The binder, an antibody Fv, covers a stretch of beta strands and neighboring loops on a bacterial HMA domain-containing protein, where leucines lie among arginines, glutamates and other polar residues. All structures here are computer models, and the outcomes are predicted from them, not measured.

Target: MLKSIGLEVVGGQRLTCEGCEQRVERLLKTLQGIRQVRAQARNQLIEVLYDAALVEAKAITERLGEIGYHTRVGSST

Starting design: VH: EVQLQQSGAELVRPGASVKLSCTASGFTFTNATMHWVKQRPEQGLEWIGRIDIVDGKTRYAPKFQDKATITADTSSNTAYLQLSSLTSEDTAVYYCTRSKINGAWILDYWGQGTTLTVSS VL: DIQMTQTTSSLSASLGDRVTISCRASQDIRGAVNWYQQKPDGTVKLLIYYASSLQSGVPSRFSGSGSGTDYSLTISNLEQEDIATYFCQQIYDDPWTFGGGTKVEIK

Residues are numbered sequentially along each chain, not by an antibody scheme.

## Mutant 1

Problem: Heavy-chain Asp55 sits near the like-charged target Glu21, and heavy-chain Ala104 grazes target Arg38 and Glu47. What happens with phenylalanine in place of Asp55 and serine in place of Ala104?

Solution: The mutant ranks far lower than the starting design, which is kept. No reliable pose emerges to show which mutation is responsible.

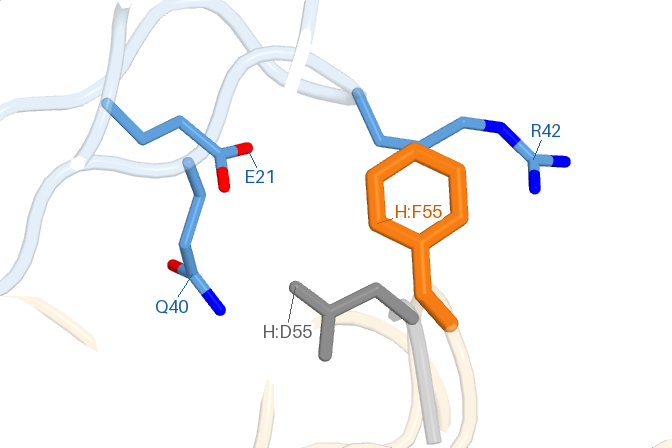
Phenylalanine in place of heavy-chain Asp55 is overlaid on the earlier pose, with the old side chain gray, the new orange, and target Glu21, Gln40 and Arg42 blue. Dashes in these pictures mark polar contacts in a single prediction; the text follows the consensus of the predictions, so the two can differ.

## Mutant 2

Problem: Heavy-chain Val54 rests against target Arg42, heavy-chain Lys100 brushes target Glu47 and Thr77, and light-chain Asp93 skims target Gln36. How do tryptophan in place of Val54, threonine in place of Lys100 and histidine in place of Asp93 fare?

Solution: Together they rank far lower and are dropped. The binder's placement is uncertain; tryptophan may crowd the site, but its effect is not isolated.

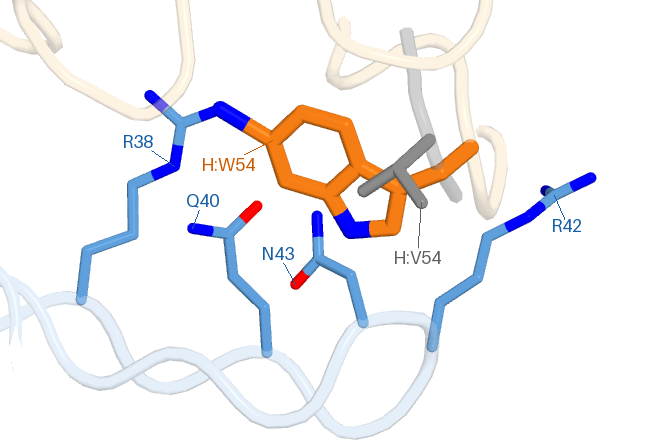
Tryptophan in place of heavy-chain Val54 appears with target Arg38, Gln40 and Arg42.

## Mutant 3

Problem: Heavy-chain Trp105, in CDR-H3, lies across target Ser4, Gln36, Glu47, Val48 and Leu49. Both it and the backbone of light-chain Ile91 hydrogen-bond to Gln36. What follows from histidine in place of Trp105 and leucine in place of Ile91?

Solution: This pair ranks lower, so the starting design stays. There is no dependable pose, though histidine's smaller ring plausibly covers less of the strands.

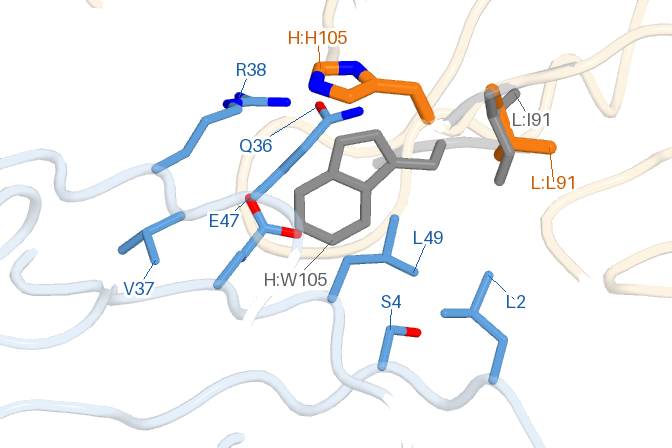
Histidine in place of heavy-chain Trp105 and leucine in place of light-chain Ile91 are overlaid near target Gln36 and Leu49.

## Mutant 4

Problem: Heavy-chain Asn102 hydrogen-bonds to target Gly6 and Glu47 and touches target Ser76, while heavy-chain Ile106 makes no lasting contact. What about phenylalanine in place of Asn102 and arginine in place of Ile106?

Solution: The mutant ranks higher and becomes the best design so far. Phe102 keeps a backbone bond to Glu47 and spreads over target Gly6, Leu45 and Gly74 through Ser76, while heavy-chain Trp105 gains contact with target Arg38. Arg106 makes no lasting contact either, so the ring's broader packing is the likelier cause, although neither mutation is tested alone.

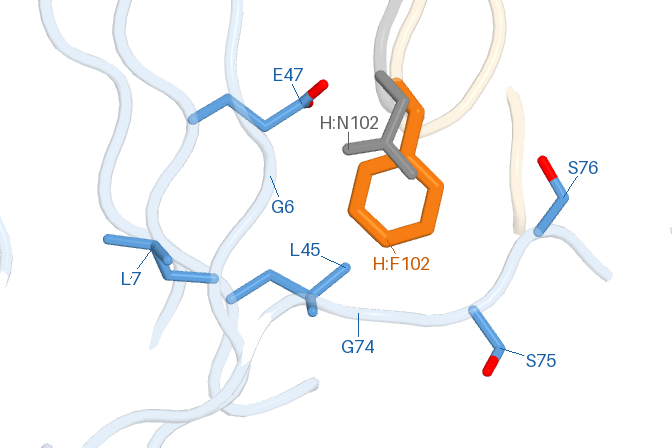
Phenylalanine in place of heavy-chain Asn102 is shown with target Gly6, Leu45 and Ser76.

## Mutant 5

Problem: Heavy-chain Ala104 grazes target Arg38 and Glu47. Light-chain Tyr50 covers target Leu2, Lys3, Ser4 and Leu49, and light-chain Ile91 bonds to target Gln36. How do glutamate in place of Ala104, aspartate in place of Tyr50 and valine in place of Ile91 compare?

Solution: They rank far lower and are discarded. The model cannot place the binder reliably. Trading an aromatic ring for a charge beside leucines is one possible cost.

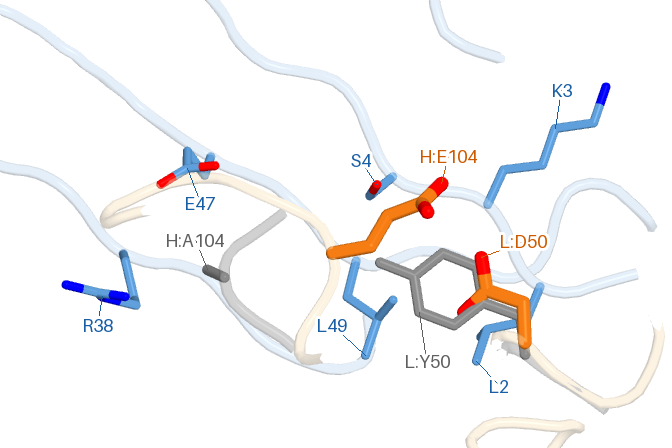
Aspartate in place of light-chain Tyr50 and glutamate in place of heavy-chain Ala104 are overlaid near target Leu2, Arg38 and Glu47.

## Mutant 6

Problem: Heavy-chain Thr33, in CDR-H1, hydrogen-bonds to target Arg38. What does tyrosine in place of Thr33 do?

Solution: It ranks far lower, and threonine stays. No trustworthy pose results; tyrosine also carries a hydroxyl, but is probably too large here.

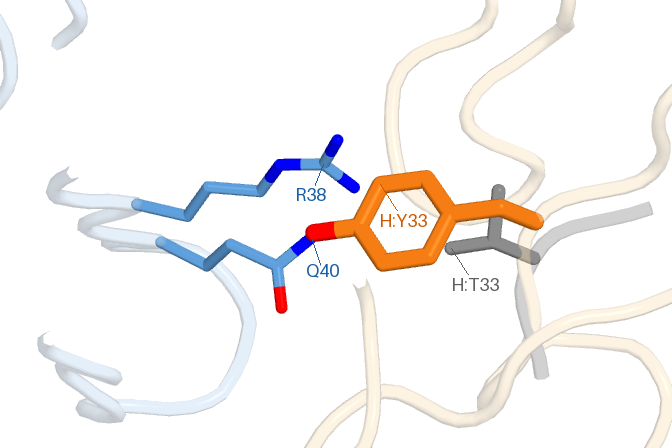
Tyrosine in place of heavy-chain Thr33 appears with target Arg38 and Gln40.

## Mutant 7

Problem: Heavy-chain Asp52 forms a salt bridge with target Arg38. Light-chain Tyr50 hydrogen-bonds to target Ser4, and light-chain Tyr92 leans on target Arg35. What comes of glutamate in place of Asp52, phenylalanine in place of Tyr50 and serine in place of Tyr92?

Solution: The combination ranks higher and is carried forward. Glu52 keeps the bridge, Phe50 keeps the packing without the hydrogen bond, and Ser92 hydrogen-bonds to Arg35. Light-chain Ile29 and Arg30 gain backbone bonds to Arg35, though Arg30 loses its bridge to target Asp51. The small serine may let Arg35 settle among polar partners, but the credit cannot be divided.

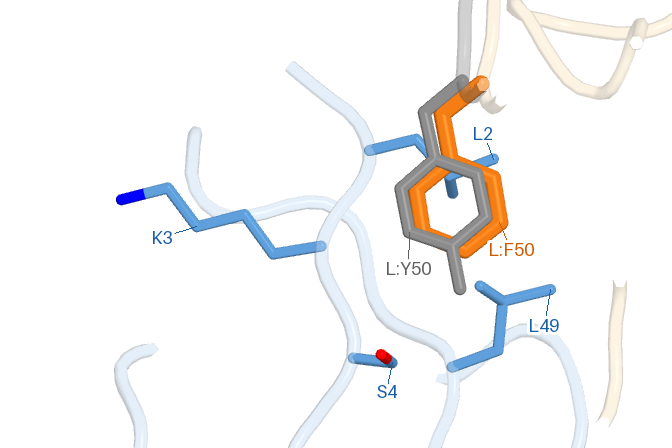
Phenylalanine in place of light-chain Tyr50 is shown with target Leu2, Lys3, Ser4 and Leu49.

## Mutant 8

Problem: Heavy-chain Ile101 contacts target Leu45, light-chain Ala32 skims target Leu2 and Arg35, and light-chain Ser92 bonds to target Arg35 and Gln36. What about proline in place of both Ile101 and Ala32, with asparagine in place of Ser92?

Solution: The rank is about the same, so the best design so far stands. Pro101 loosens its contact with Leu45, Pro32 meets Leu2, and Asn92 preserves both bonds. The loss and gain may cancel.

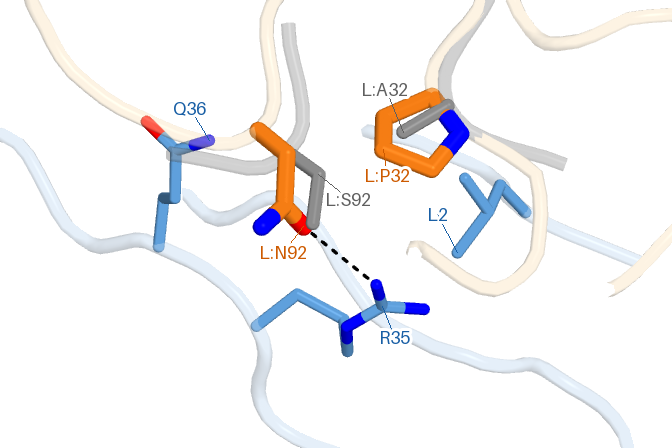
Asparagine in place of light-chain Ser92 and proline in place of light-chain Ala32 appear with target Leu2, Arg35 and Gln36.

## Mutant 9

Problem: Heavy-chain Phe102, Ala104 and Trp105 all contact target Glu47, and the latter two also press on target Arg38. How do asparagine in place of Phe102, arginine in place of Ala104 and histidine in place of Trp105 fare?

Solution: The mutant ranks far lower and is dropped. Its pose is unresolved. Losing two large rings could hurt, as could a positive charge beside Arg38.

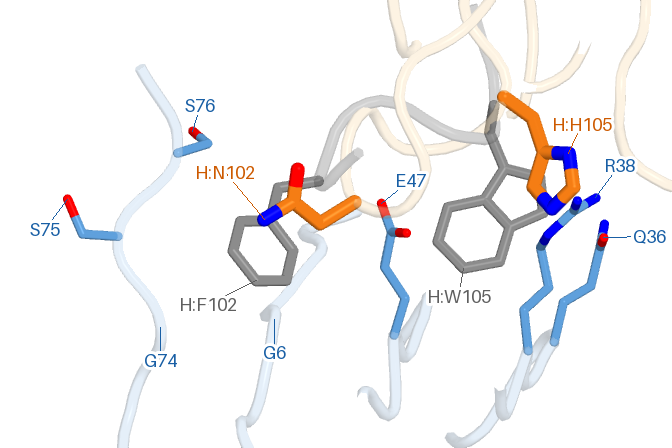
Asparagine in place of heavy-chain Phe102 and histidine in place of heavy-chain Trp105 are overlaid near target Gly6, Gln36 and Glu47.

## Mutant 10

Problem: Heavy-chain Val54 touches target Arg42, heavy-chain Lys57 pairs with target Glu21, and heavy-chain Phe102 covers the patch around target Gly6. What happens with leucine in place of Val54, asparagine in place of Lys57 and tyrosine in place of Phe102?

Solution: These rank far lower, and none is kept. Without a credible pose the cause is unclear, although neutral asparagine cannot maintain a salt bridge.

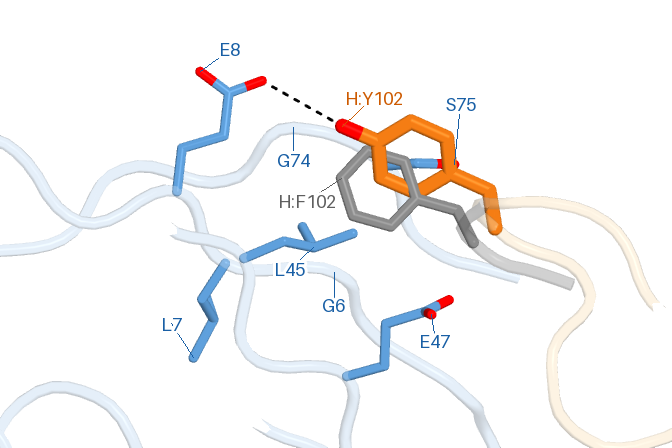
Tyrosine in place of heavy-chain Phe102 is shown with target Gly6, Leu45 and Glu47.

## Mutant 11

Problem: Light-chain Ala32, in CDR-L1, only just reaches target Leu2 and Arg35. What does leucine in place of Ala32 do?

Solution: The rank hardly moves, and alanine stays. Leucine fits against target Leu2, Arg35 and Leu49, but heavy-chain contacts shift: Ile101 gains a backbone bond to target Arg38, while Thr33 and Phe102 each lose a hydrogen bond. These changes may offset one another.

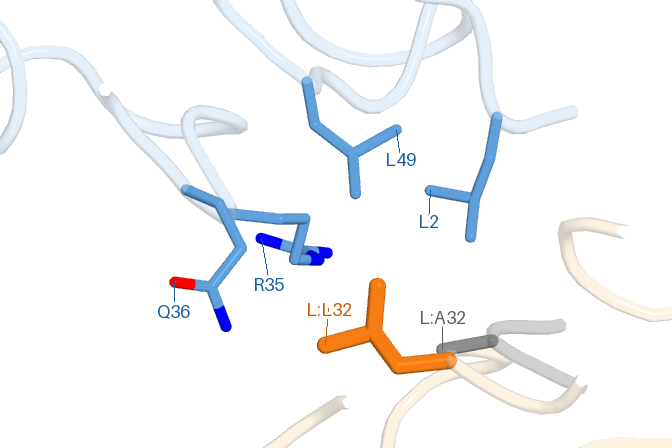
Leucine in place of light-chain Ala32 appears with target Leu2, Arg35 and Leu49.

## Mutant 12

Problem: Heavy-chain Trp105 spans target Ser4, Gln36, Arg38 and Glu47 through Leu49. How does methionine in place of Trp105 compare?

Solution: It ranks far lower, so tryptophan remains. The binder has no well-defined pose. This lone mutation suggests that hydrophobicity is insufficient and that the broad, rigid ring matters.

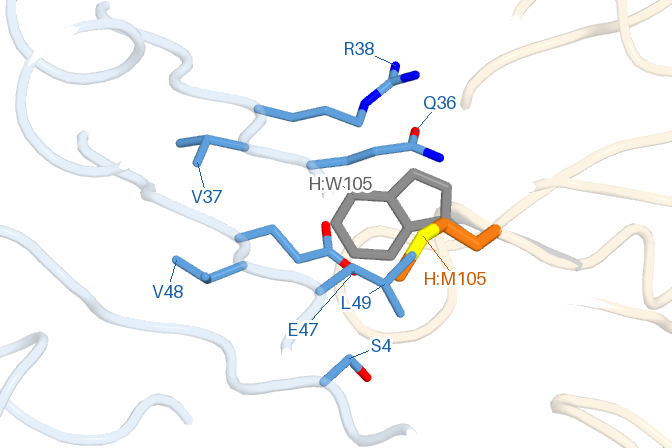
Methionine in place of heavy-chain Trp105 is overlaid near target Gln36, Arg38, Glu47 and Leu49.

## Mutant 13

Problem: Heavy-chain Glu52, in CDR-H2, forms a salt bridge with target Arg38. What follows from aspartate in place of Glu52?

Solution: This return to the starting residue ranks higher and gives the best design so far. The bridge persists, while heavy-chain Thr33 and Ala104 lose contacts with Arg38. The contacts do not explain the gain.

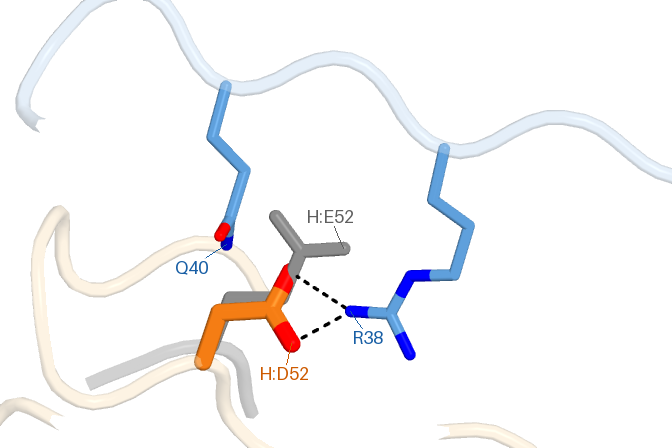
Aspartate in place of heavy-chain Glu52 is shown with target Arg38 and Gln40.

## Mutant 14

Problem: Heavy-chain Asp55 touches target Arg42 near target Glu21. Light-chain Ala32 skims target Leu2 and Arg35, and light-chain Phe50 covers target Leu2 through Ser4 and Leu49. What about asparagine in place of Asp55, leucine in place of Ala32 and tyrosine in place of Phe50?

Solution: The mutant ranks higher, and all three mutations are kept. Asn55 removes the like charge near Glu21, Leu32 meets Arg35 and Leu49, and Tyr50 rests on Leu2 and Leu49. Heavy-chain Lys57 gains a salt bridge to target Glu18, while heavy-chain Asp52 loses its bridge to target Arg38. Since Leu32 alone made little difference earlier, relief of repulsion is a plausible but unproven explanation.

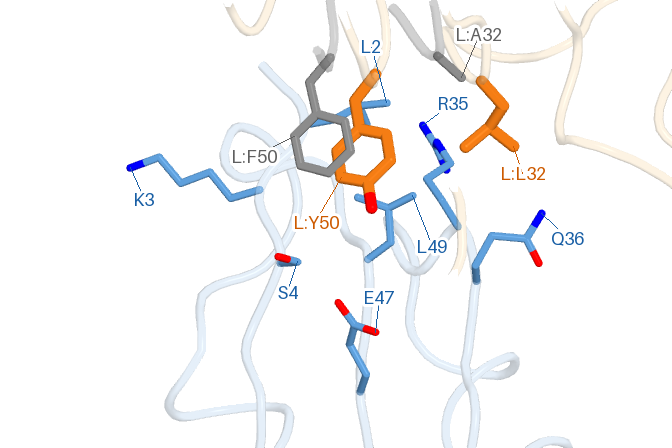
Tyrosine in place of light-chain Phe50 and leucine in place of light-chain Ala32 appear with target Leu2, Arg35 and Leu49.

## Mutant 15

Problem: Heavy-chain Ile101 contacts target Arg38, Leu45 and Ser76, heavy-chain Phe102 covers the patch around target Gly6, and light-chain Ser53 brushes target Met1. How do leucine in place of Ile101, alanine in place of Phe102 and threonine in place of Ser53 fare?

Solution: They rank far lower and are discarded. Leu101 retains only Leu45, Ala102 merely grazes target Glu47 and Thr77, and Thr53 has no stable contact. Lost CDR-H3 packing is the likely cause.

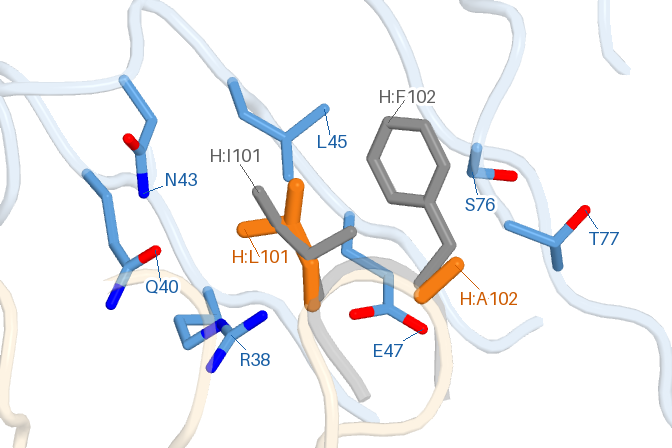
Alanine in place of heavy-chain Phe102 and leucine in place of heavy-chain Ile101 are shown with target Leu45, Glu47 and Ser76.

## The resulting design

Mutant 14 is the best overall, ranking far higher than the start with a confidently predicted interface. It differs at heavy-chain Asn55, Phe102 and Arg106 and light-chain Leu32 and Ser92.

Final design: VH: EVQLQQSGAELVRPGASVKLSCTASGFTFTNATMHWVKQRPEQGLEWIGRIDIVNGKTRYAPKFQDKATITADTSSNTAYLQLSSLTSEDTAVYYCTRSKIFGAWRLDYWGQGTTLTVSS VL: DIQMTQTTSSLSASLGDRVTISCRASQDIRGLVNWYQQKPDGTVKLLIYYASSLQSGVPSRFSGSGSGTDYSLTISNLEQEDIATYFCQQISDDPWTFGGGTKVEIK

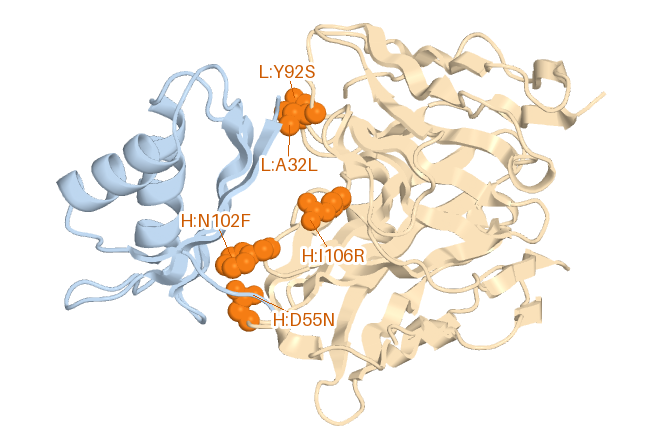
The whole final complex shows the target in pale blue, the binder in pale orange and the changed side chains as orange spheres.

The predictions favor an interface carried by CDR-H3. Heavy-chain Trp105 lays a broad ring across the strands, heavy-chain Phe102 covers target Gly6 and Leu45, and the backbone between them hydrogen-bonds to target Glu47. On the light chain, they favor an aromatic residue at position 50 against target Leu2 and Leu49, and a small polar one at 92 near target Arg35 and Gln36. On the heavy chain, they prefer threonine to tyrosine at 33, aspartate to glutamate at 52 and, less certainly, neutral asparagine at 55.

They argue against shrinking either CDR-H3 ring or adding bulk at heavy-chain position 33. Larger residues at heavy-chain 54 or 104 and a charge at light-chain 50 also look risky, though these appear only alongside other mutations.